# An antibody Fv against a bacterial four-helix bundle

The surface this binder covers is mostly helical. It spans an N-terminal stretch and a C-terminal helix of the target, a bacterial four-helix bundle protein, and mixes hydrophobic side chains with charged ones. All structures and binding outcomes here come from computation, not experiment.

Target: MFQFENLIVWQKSIDYADRIYDLTDRFPRDEKFGLTAQLRRAAVSISSNIAEGDGRTSKTDHARFIEIAYGSLMETISQVTLAARRQWLSDDELAKLRHAAEEIARMLSGLRRSILAPSNKQ

Starting design: VH: DVQLKQSGPGLVQPSQSLSITCTVSGFSLTSSAFHWVRQSPGKGLEWLGVILQYEFEFYNAAFISRLTISKDNSKSQVFFKMNSLQANDTGIYYCGRQENWATNMYWGQGTSVTVSS VL: DIQMTQTTSSLSASLGDRVTISCRASQDIIIELNWYQQKPDGTVKLLIYYASDLKSGVPSRFSGSGSGTDYSLTISNLEQEDIATYFCQQKIIIPGTFGGGTKLEIK

Backbone model:
């Protein structure tokens, strides 16, 4: 089991991405290379960047990957909001995605803040 | 109101299996993650595993070989099954519900399990 | 696994007192820490999440603080209903390990 697999924020980001794959299966077929592809890419990027950052020895590099993960999470929220306005997602489905994303966002912000905090000499 | 009601046997023979059902009322199972935790005199509180909203499962490595967590969304039930129980598995077993957007944790009433020889 | 240590297993205090319960992690847990109250009848309730965020419905006399490896739960103006055992839990990596608990009693 790789170290990053034990991270709860990574586990939640995988679950979030899997939900997005399930929901996007119902998007119009015309969006296969449009919003469906973009949203799936952004969702996968969250967990991928968490994992890559955990593999970096530099605190600056680690924080940079966490920032990218956070940005990808925000991108998914923008995209699912559009999908809900197009009625490809219900208001309830959007609310559930937003709730999951809010938890992941807090974890990513806390992690970045901890990485960049003044050095703990322990 | 959200309620977590646990069922299962109180007494288990050594080397047998323990099954506990956590029945949830007041909301759909697809909105939450479900954890299992036990409390024993020798080891205190131990986190055992979780089934996430989309049914990904993660386990404490010490239990992964003999523990299975599952759920049935249509019955609003979360299932706990642990094999090969021994005396040191005696304790109180809790299910817990966690909402995704907050770390709100609602605990069931607990299931007291005694493993007797 | 991350070890969570509550060095004080039992604490006695008077009504109206301010008490502080400590929790130390074996590594940085980046405020991913919950505090729980277990009443004598066995019921368990979440008090604090993310080290300092008060769960809705919990009295404001409860507060949490800390960062890195050192965290604490403070109860101001102690009341009879606060008789319980208090546990911390880290939520950064699995298994989400708990402290050994601190039993609070009223003198």
């Amino acid at each position: 089991m790789f170290q990053f697999e034990n991270l709860i924020v990574w586990q939640k980001s995988i679950d979030y991405a899997d939900r997005i794959y399930d929901l996007t299966d119902r998007f119009p077929r015309d969006e296969k290379f449009g919003l469906t592809a973009q949203l799936r890419r952004a969702a996968v990027s969250i967990s991928s960047n968490i994992a890559e950052g955990d593999g970096r020895t530099s605190k600056t590099d680690h924080a940079r990957f966490i920032e990218i993960a956070y940005g990808s999470l925000m991108e998914t929220i923008s995209q699912v909001t559009l999908a809900a306005r197009r009625q490809w997602l219900s208001d309830d489905e959007l609310a559930k995605l937003r709730h999951a994303a809010e938890e992941i966002a807090r974890m990513l912000s806390g992690l970045r803040r901890s990485i960049l905090a003044p050095s703990n000499k322990q | 109101d959200v309620q977590l009601k646990q069922s299962g046997p109180g007494l288990v023979q050594p080397s047998q299996s323990l099954s506990i059902t956590c029945t949830v009322s007041g909301f759909s199972l697809t909105s939450s993650a479900f954890h299992w935790v036990r409390q024993s005199p020798g080891k205190g509180l131990e986190w055992l595993g979780v089934i996430l909203q989309y049914e990904f499962e993660f386990y404490n490595a010490a239990f992964i070989s003999r523990l299975t967590i599952s759920k049935d969304n249509s019955k609003s039930q979360v299932f706990f099954k642990m094999n090969s129980l021994q005396a040191n598995d005696t304790g109180i077993y809790y299910c817990g519900r966690q909402e995704n957007w907050a770390t709100n944790m609602y605990w069931g009433q607990g299931t007291s399990v005694t493993v007797s020889s | 696994d991350i070890q969570m240590t509550q060095t004080t297993s039992s604490l006695s205090a008077s009504l109206g007192d301010r008490v502080t319960i400590s929790c130390r992690a074996s590594q940085d847990i980046i405020i991913e820490l919950n505090w729980y109250q277990q009443k004598p009848d066995g019921t368990v309730k979440l008090l604090i999440y993310y080290a300092s965020d008060l769960k809705s419905g919990v009295p404001s006399r409860f507060s949490g603080s800390g960062s890195g490896t050192d965290y604490s739960l403070t109860i101001s103006n102690l009341e009879q209903e606060d008789i319980a055992t208090y546990f911390c839990q880290q939520k950064i990596i699995i298994p989400g390990t708990f402290g050994g608990g601190t039993k609070l009693e009223i003198k």

Numbering is sequential along each chain. Binder residues carry VH or VL, and unprefixed residues belong to the target. Each step edits the running best, initially the starting design, and is compared with it.

## 1. VH E55→D and VL I94→L

Following these edits, the binder is predicted to bind less tightly. VH E55, in CDR-H2, has no steady target contact, whereas VL I94, in CDR-L3, packs against N6 and shares a backbone hydrogen bond with it. The variant has no reliable pose, and neither edit can be singled out.

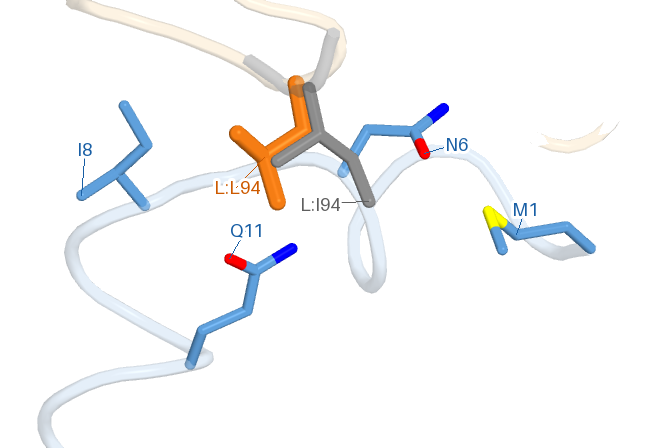
VL I94→L near target M1, N6, I8 and Q11, with the old side chain gray, the new one orange and target residues blue. Each close-up shows one of several predicted models, with close polar atoms joined by dashes; only those that persist from model to model count as bonds in the text.

## 2. VL I93→A

This variant is thought to be less able to bind. VL I93 rests against N6 and L7, and with alanine the binder cannot be placed confidently. A methyl group is probably too short to cover them.

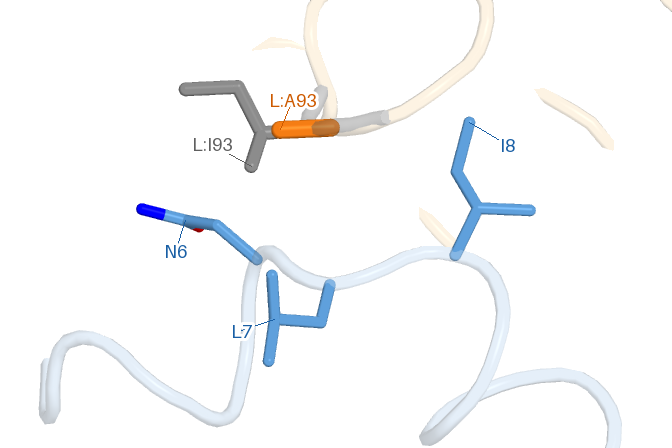
VL I93→A near target N6, L7 and I8.

## 3. VH Y54→K and VH W101→Q

With these edits, the modelled binder holds the target less firmly. VH Y54 lies against D18 and R19, and VH W101, in CDR-H3, against H99. Both rings give way to flexible polar chains, and no dependable pose shows which loss matters.

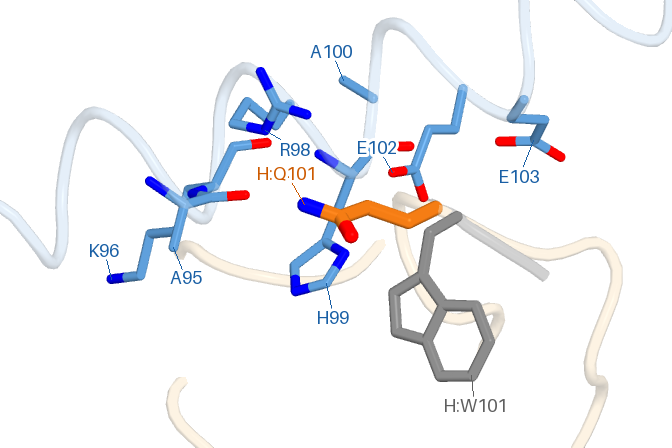
VH W101→Q, laid onto the earlier pose, near target K96, H99, A100 and E103.

## 4. VH F58→R and VH W101→T

Consider this pair, which is expected to worsen binding. VH F58 sits against W10 and Q11, a natural place for an aromatic ring, and VH W101 is again removed. The pose becomes uncertain, and the two effects cannot be separated.

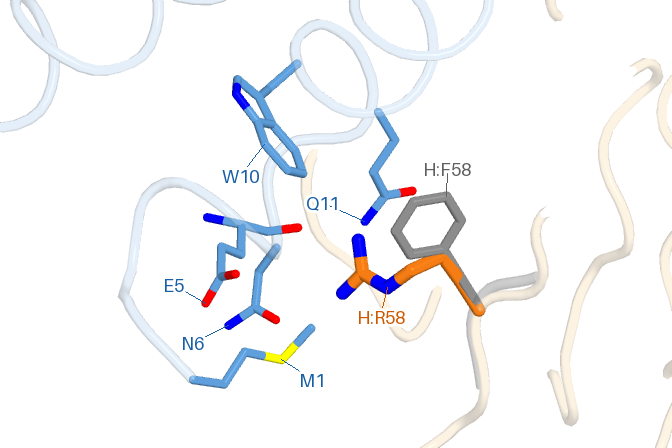
VH F58→R, laid onto the earlier pose, near target N6, W10 and Q11.

## 5. VH Y54→L

Were the binder to take on this edit, the predicted result would be a loss of binding. No trustworthy pose remains. Leucine has neither tyrosine's ring nor its hydroxyl, and may be a poor neighbour for charged D18 and R19.

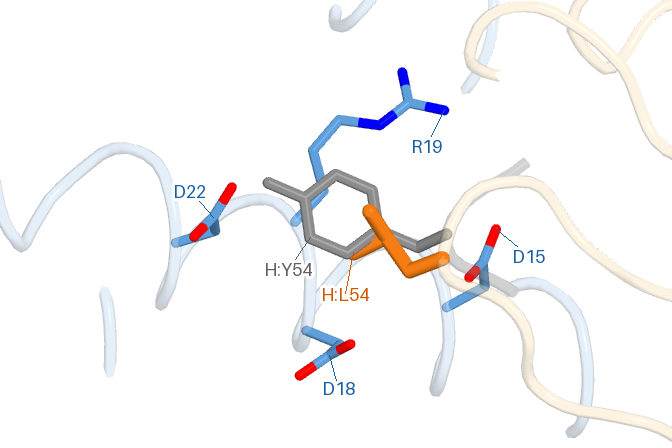
VH Y54→L near target D15, D18, R19 and D22.

## 6. VH F56→A

With alanine here, computed affinity decreases relative to the running best. VH F56 covers I14 and D18, and without its ring the binder finds no clear placement. Burying hydrophobic I14 is plausibly the ring's main contribution.

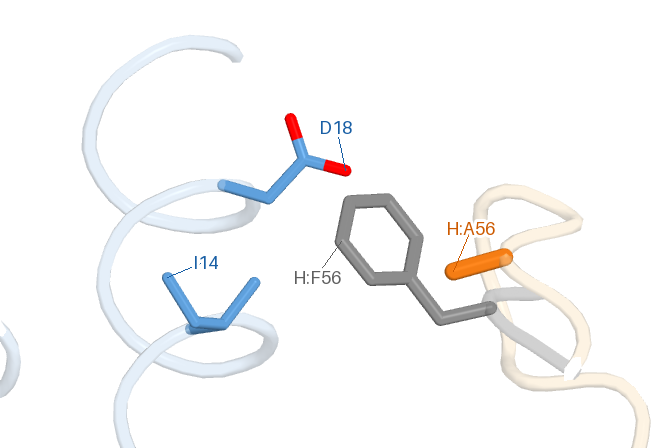
VH F56→A near target I14 and D18.

## 7. VH Y54→T and VH Q98→D

Following these edits, the binder should bind more tightly, according to the prediction. VH T54 keeps the contact with D18, gives up R19 and hydrogen-bonds to D15. A short hydroxyl side chain may suit this acidic patch, though the pair shares the credit.

In CDR-H3, VH Q98 only grazes K12 and E103, and its replacement has no steady contact. Nearby, VH N100 gains a backbone hydrogen bond to K12, and VH W101 reaches I8 and Q11. Both edits carry forward.

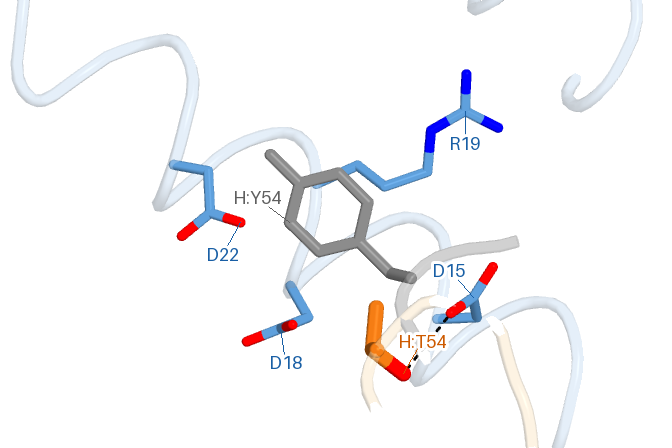
VH Y54→T near target D15, D18, R19 and D22.

## 8. VL I93→K

This variant is thought to be better able to bind. Lysine packs against N6 and L7 as isoleucine does, presumably using its long hydrocarbon stem, which alanine lacks. VH F56 gains contact with D15 and VH W101 with A100, while the CDR-H3 contacts gained in step 7 disappear. These shifts do not clearly explain the improvement. The edit joins the running best.

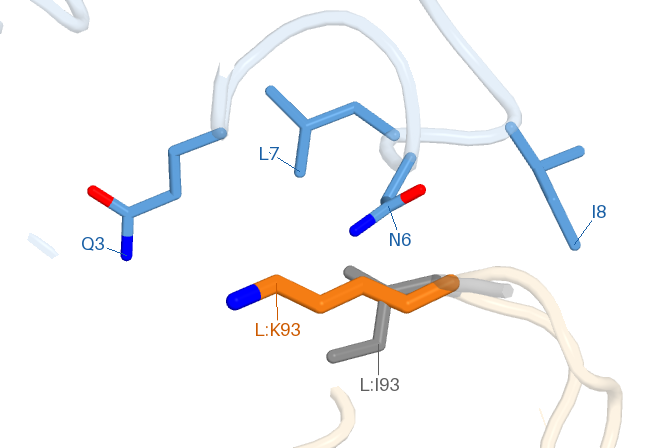
VL I93→K near target Q3, N6, L7 and I8.

## 9. VL I94→V

With this edit, the binder is predicted to hold the target far less firmly. In the running best, VL I94 touches N6, I8 and Q11 and keeps its backbone bond to N6. Valine is just one carbon smaller, yet leaves no credible pose, suggesting a close fit here.

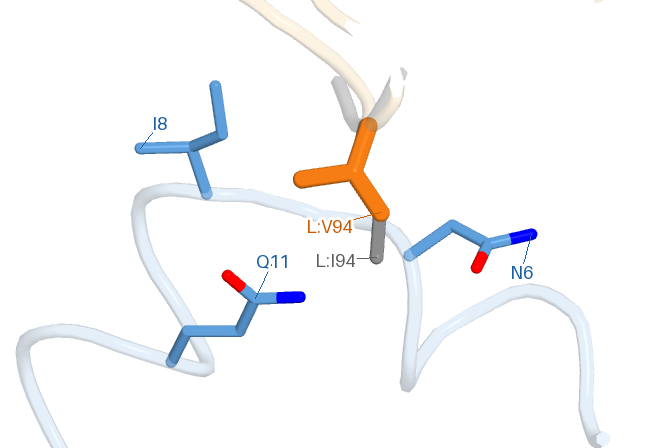
VL I94→V near target N6, I8 and Q11.

## 10. VL D28→Q and VL Y50→Q

Consider these glutamines, which greatly worsen computed binding. VL D28, in CDR-L1, hydrogen-bonds to S114, while VL Y50, in CDR-L2, both bonds to and lies against R106. Glutamine can form hydrogen bonds but supplies neither charge nor ring. With the pose unresolved, either edit could be responsible.

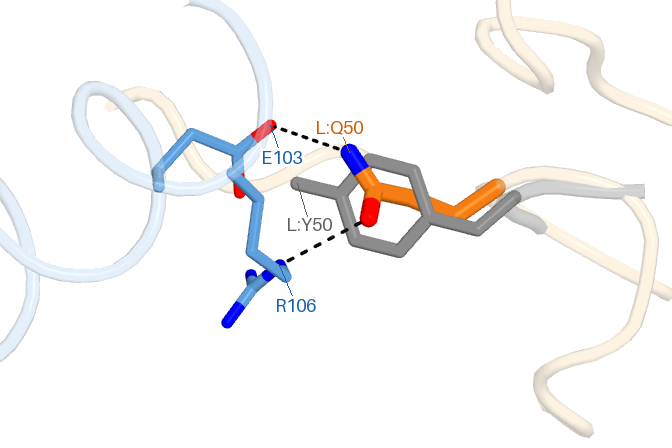
VL Y50→Q near target E103 and R106.

## 11. VH N100→D and VL K93→F

Were the binder to take on this pair, a large loss of binding would be expected. VH N100 packs against H99 and makes a backbone hydrogen bond to it, whereas aspartate merely brushes K12, H99 and E103. VL F93 still meets N6 and L7, but VH F56 loses D15. The lost hold on H99, with a new negative charge near E103, is a plausible but unisolated cause.

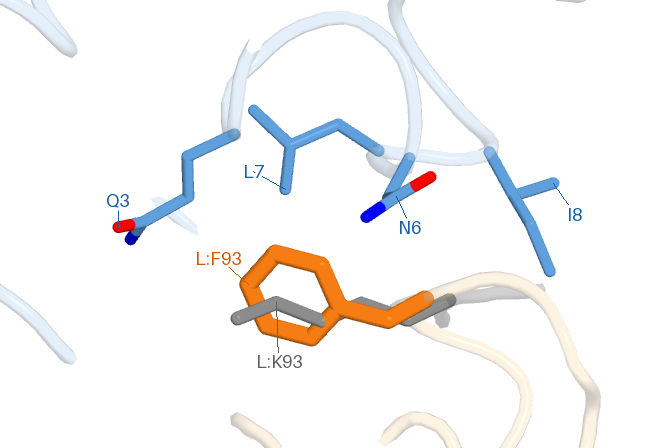
VL K93→F near target Q3, N6, L7 and I8.

## 12. VH Q53→H and VL I31→D

With these substitutions, predicted affinity increases greatly relative to the running best. VH Q53 scarcely reaches D15, whereas histidine packs against R19, where a ring can lie along the arginine. VL position 31 has no steady contact before or after.

Elsewhere, VH W101 also meets R19, VL D28 packs against S114, and VL E32 forms a salt bridge with R106. Both chains thus gain contacts, and either edit may contribute. Both are kept.

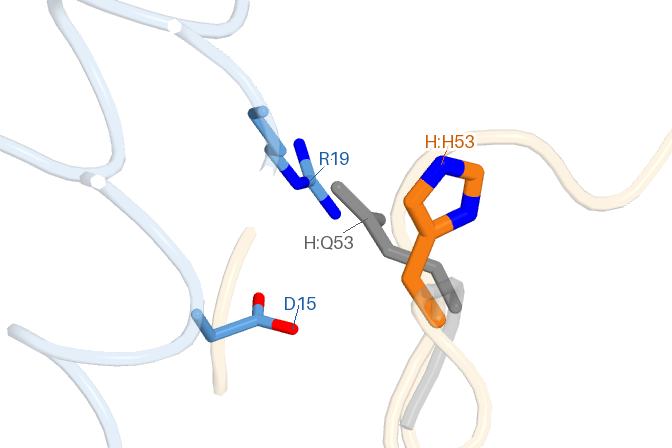
VH Q53→H near target D15 and R19.

## 13. VL I92→L and VL I94→V

Following these edits, the modelled binder binds much less tightly. The backbone bonds from these positions to I8 and N6 survive, but VL V94 loses the packing against both residues. VL Y50 gains a hydrogen bond to E103, while the VL E32 salt bridge and the VL D28 packing on S114 vanish. Backbone pairing alone seems insufficient.

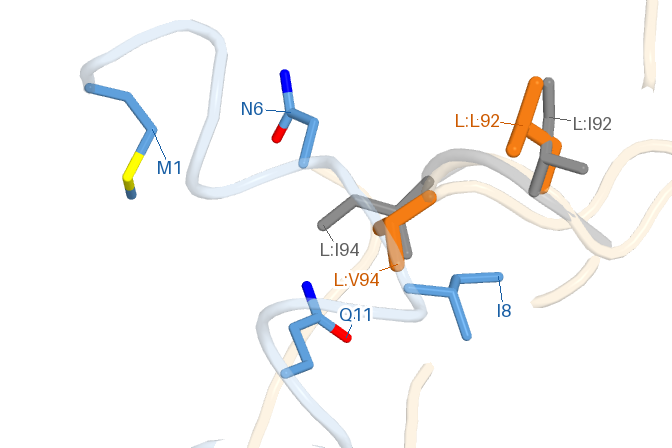
VL I92→L and VL I94→V near target M1, N6, I8 and Q11.

## 14. VL I94→V

Tried alone on the present running best, this edit is thought to leave the binder less able to bind. Valine retains the bond and packing with N6 but no longer reaches I8. The penalty is milder than in step 9, and points to isoleucine's extra carbon as useful cover for I8.

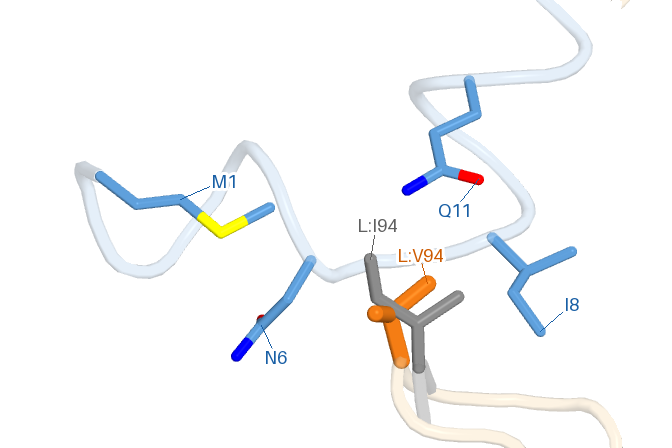
VL I94→V near target M1, N6, I8 and Q11.

## 15. VH A102→R and VL S52→D

With this pair, the binder holds the target less firmly in the prediction. Like the alanine, VH R102 only skims K12 and E103, forming no salt bridge. VL position 52 stays without a steady contact. VH W101 loses R19, so the harm may be indirect.

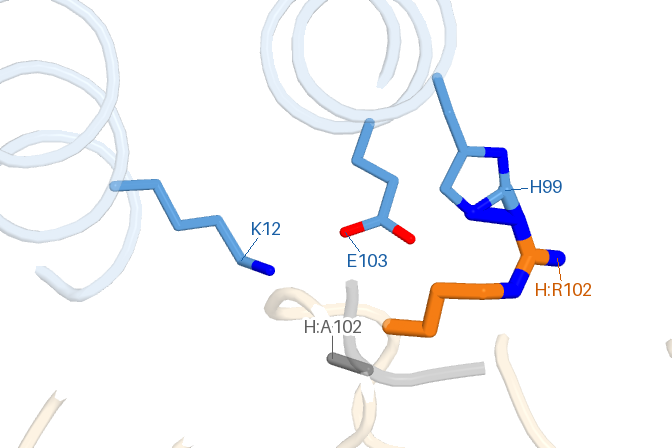
VH A102→R near target K12, H99 and E103.

## 16. VL E32→L and VL I92→T

Consider these edits, which are expected to worsen binding sharply. VL L32 still packs against M107 and removes a like-charge approach to E103, but cannot form the salt bridge with R106. VL T92 keeps the backbone bond to I8.

VL D53 now pairs with R106, VL K93 regains N6, and VL I30 trades M107 for S114, against which VL D28 stops packing. These gains apparently fail to compensate, although neither edit is tested alone.

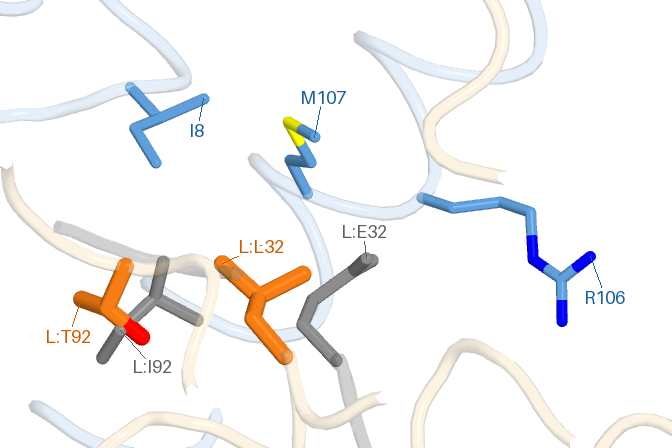
VL E32→L and VL I92→T near target I8, R106 and M107.

## 17. VL Y50→F and VL I94→R

Were the binder to take on both edits, the computed result would be a large loss of binding. Phenylalanine preserves the ring that meets R106 but drops the hydroxyl. Arginine brings length and charge where VL I94 fits against N6 and I8. Earlier steps make the arginine suspect, but there is no convincing pose to check.

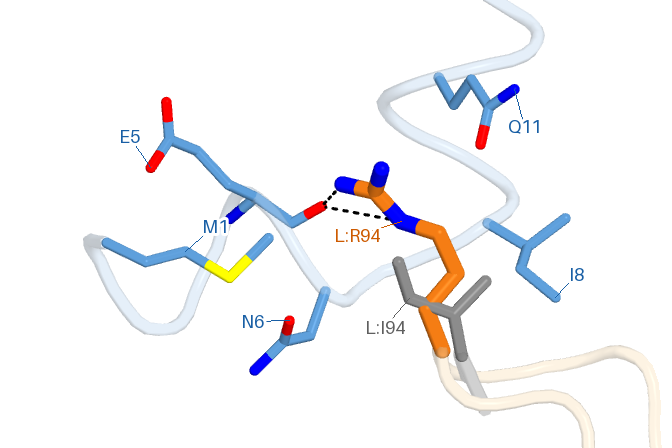
VL I94→R near target M1, E5, N6, I8 and Q11.

## What this target wants

The best design is that of step 12, carrying VH Q53→H, VH Y54→T, VH Q98→D, VL I31→D and VL I93→K. It is predicted to bind far better than the start, with a confidently modelled interface.

Final design: VH: DVQLKQSGPGLVQPSQSLSITCTVSGFSLTSSAFHWVRQSPGKGLEWLGVILHTEFEFYNAAFISRLTISKDNSKSQVFFKMNSLQANDTGIYYCGRDENWATNMYWGQGTSVTVSS VL: DIQMTQTTSSLSASLGDRVTISCRASQDIIDELNWYQQKPDGTVKLLIYYASDLKSGVPSRFSGSGSGTDYSLTISNLEQEDIATYFCQQKIKIPGTFGGGTKLEIK

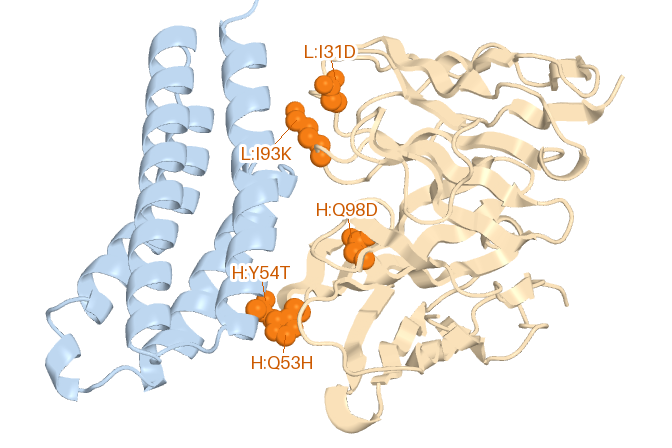
The final complex, with the target pale blue, the binder pale orange and side chains that differ from the start as orange spheres.

Near the target's N-terminus, the predictions favor backbone bonds from VL I92 and VL I94 to I8 and N6, isoleucine itself at VL 94, and lysine at VL 93 against L7. Along the adjoining helix, they favor rings at VH F56 and VH F58 over I14 and W10, VH L52 and a small hydrogen-bond donor at VH 54 beside D15, and VH H53 and VH W101 against R19.

On the C-terminal helix, the favored design places acidic VL E32 and aromatic VL Y50 at R106, hydrophobic VL I30 over M107, G110 and L111, and VL D28 at S114. Many of these preferences rest on paired edits or modelled contacts alone.

The predictions argue most directly against shortening VL 93, VL 94 or VH 56, and against leucine at VH 54. More tentatively, avoid replacing VH W101, adding charge at VH 100 or VH 102, or removing the acid at VL 32.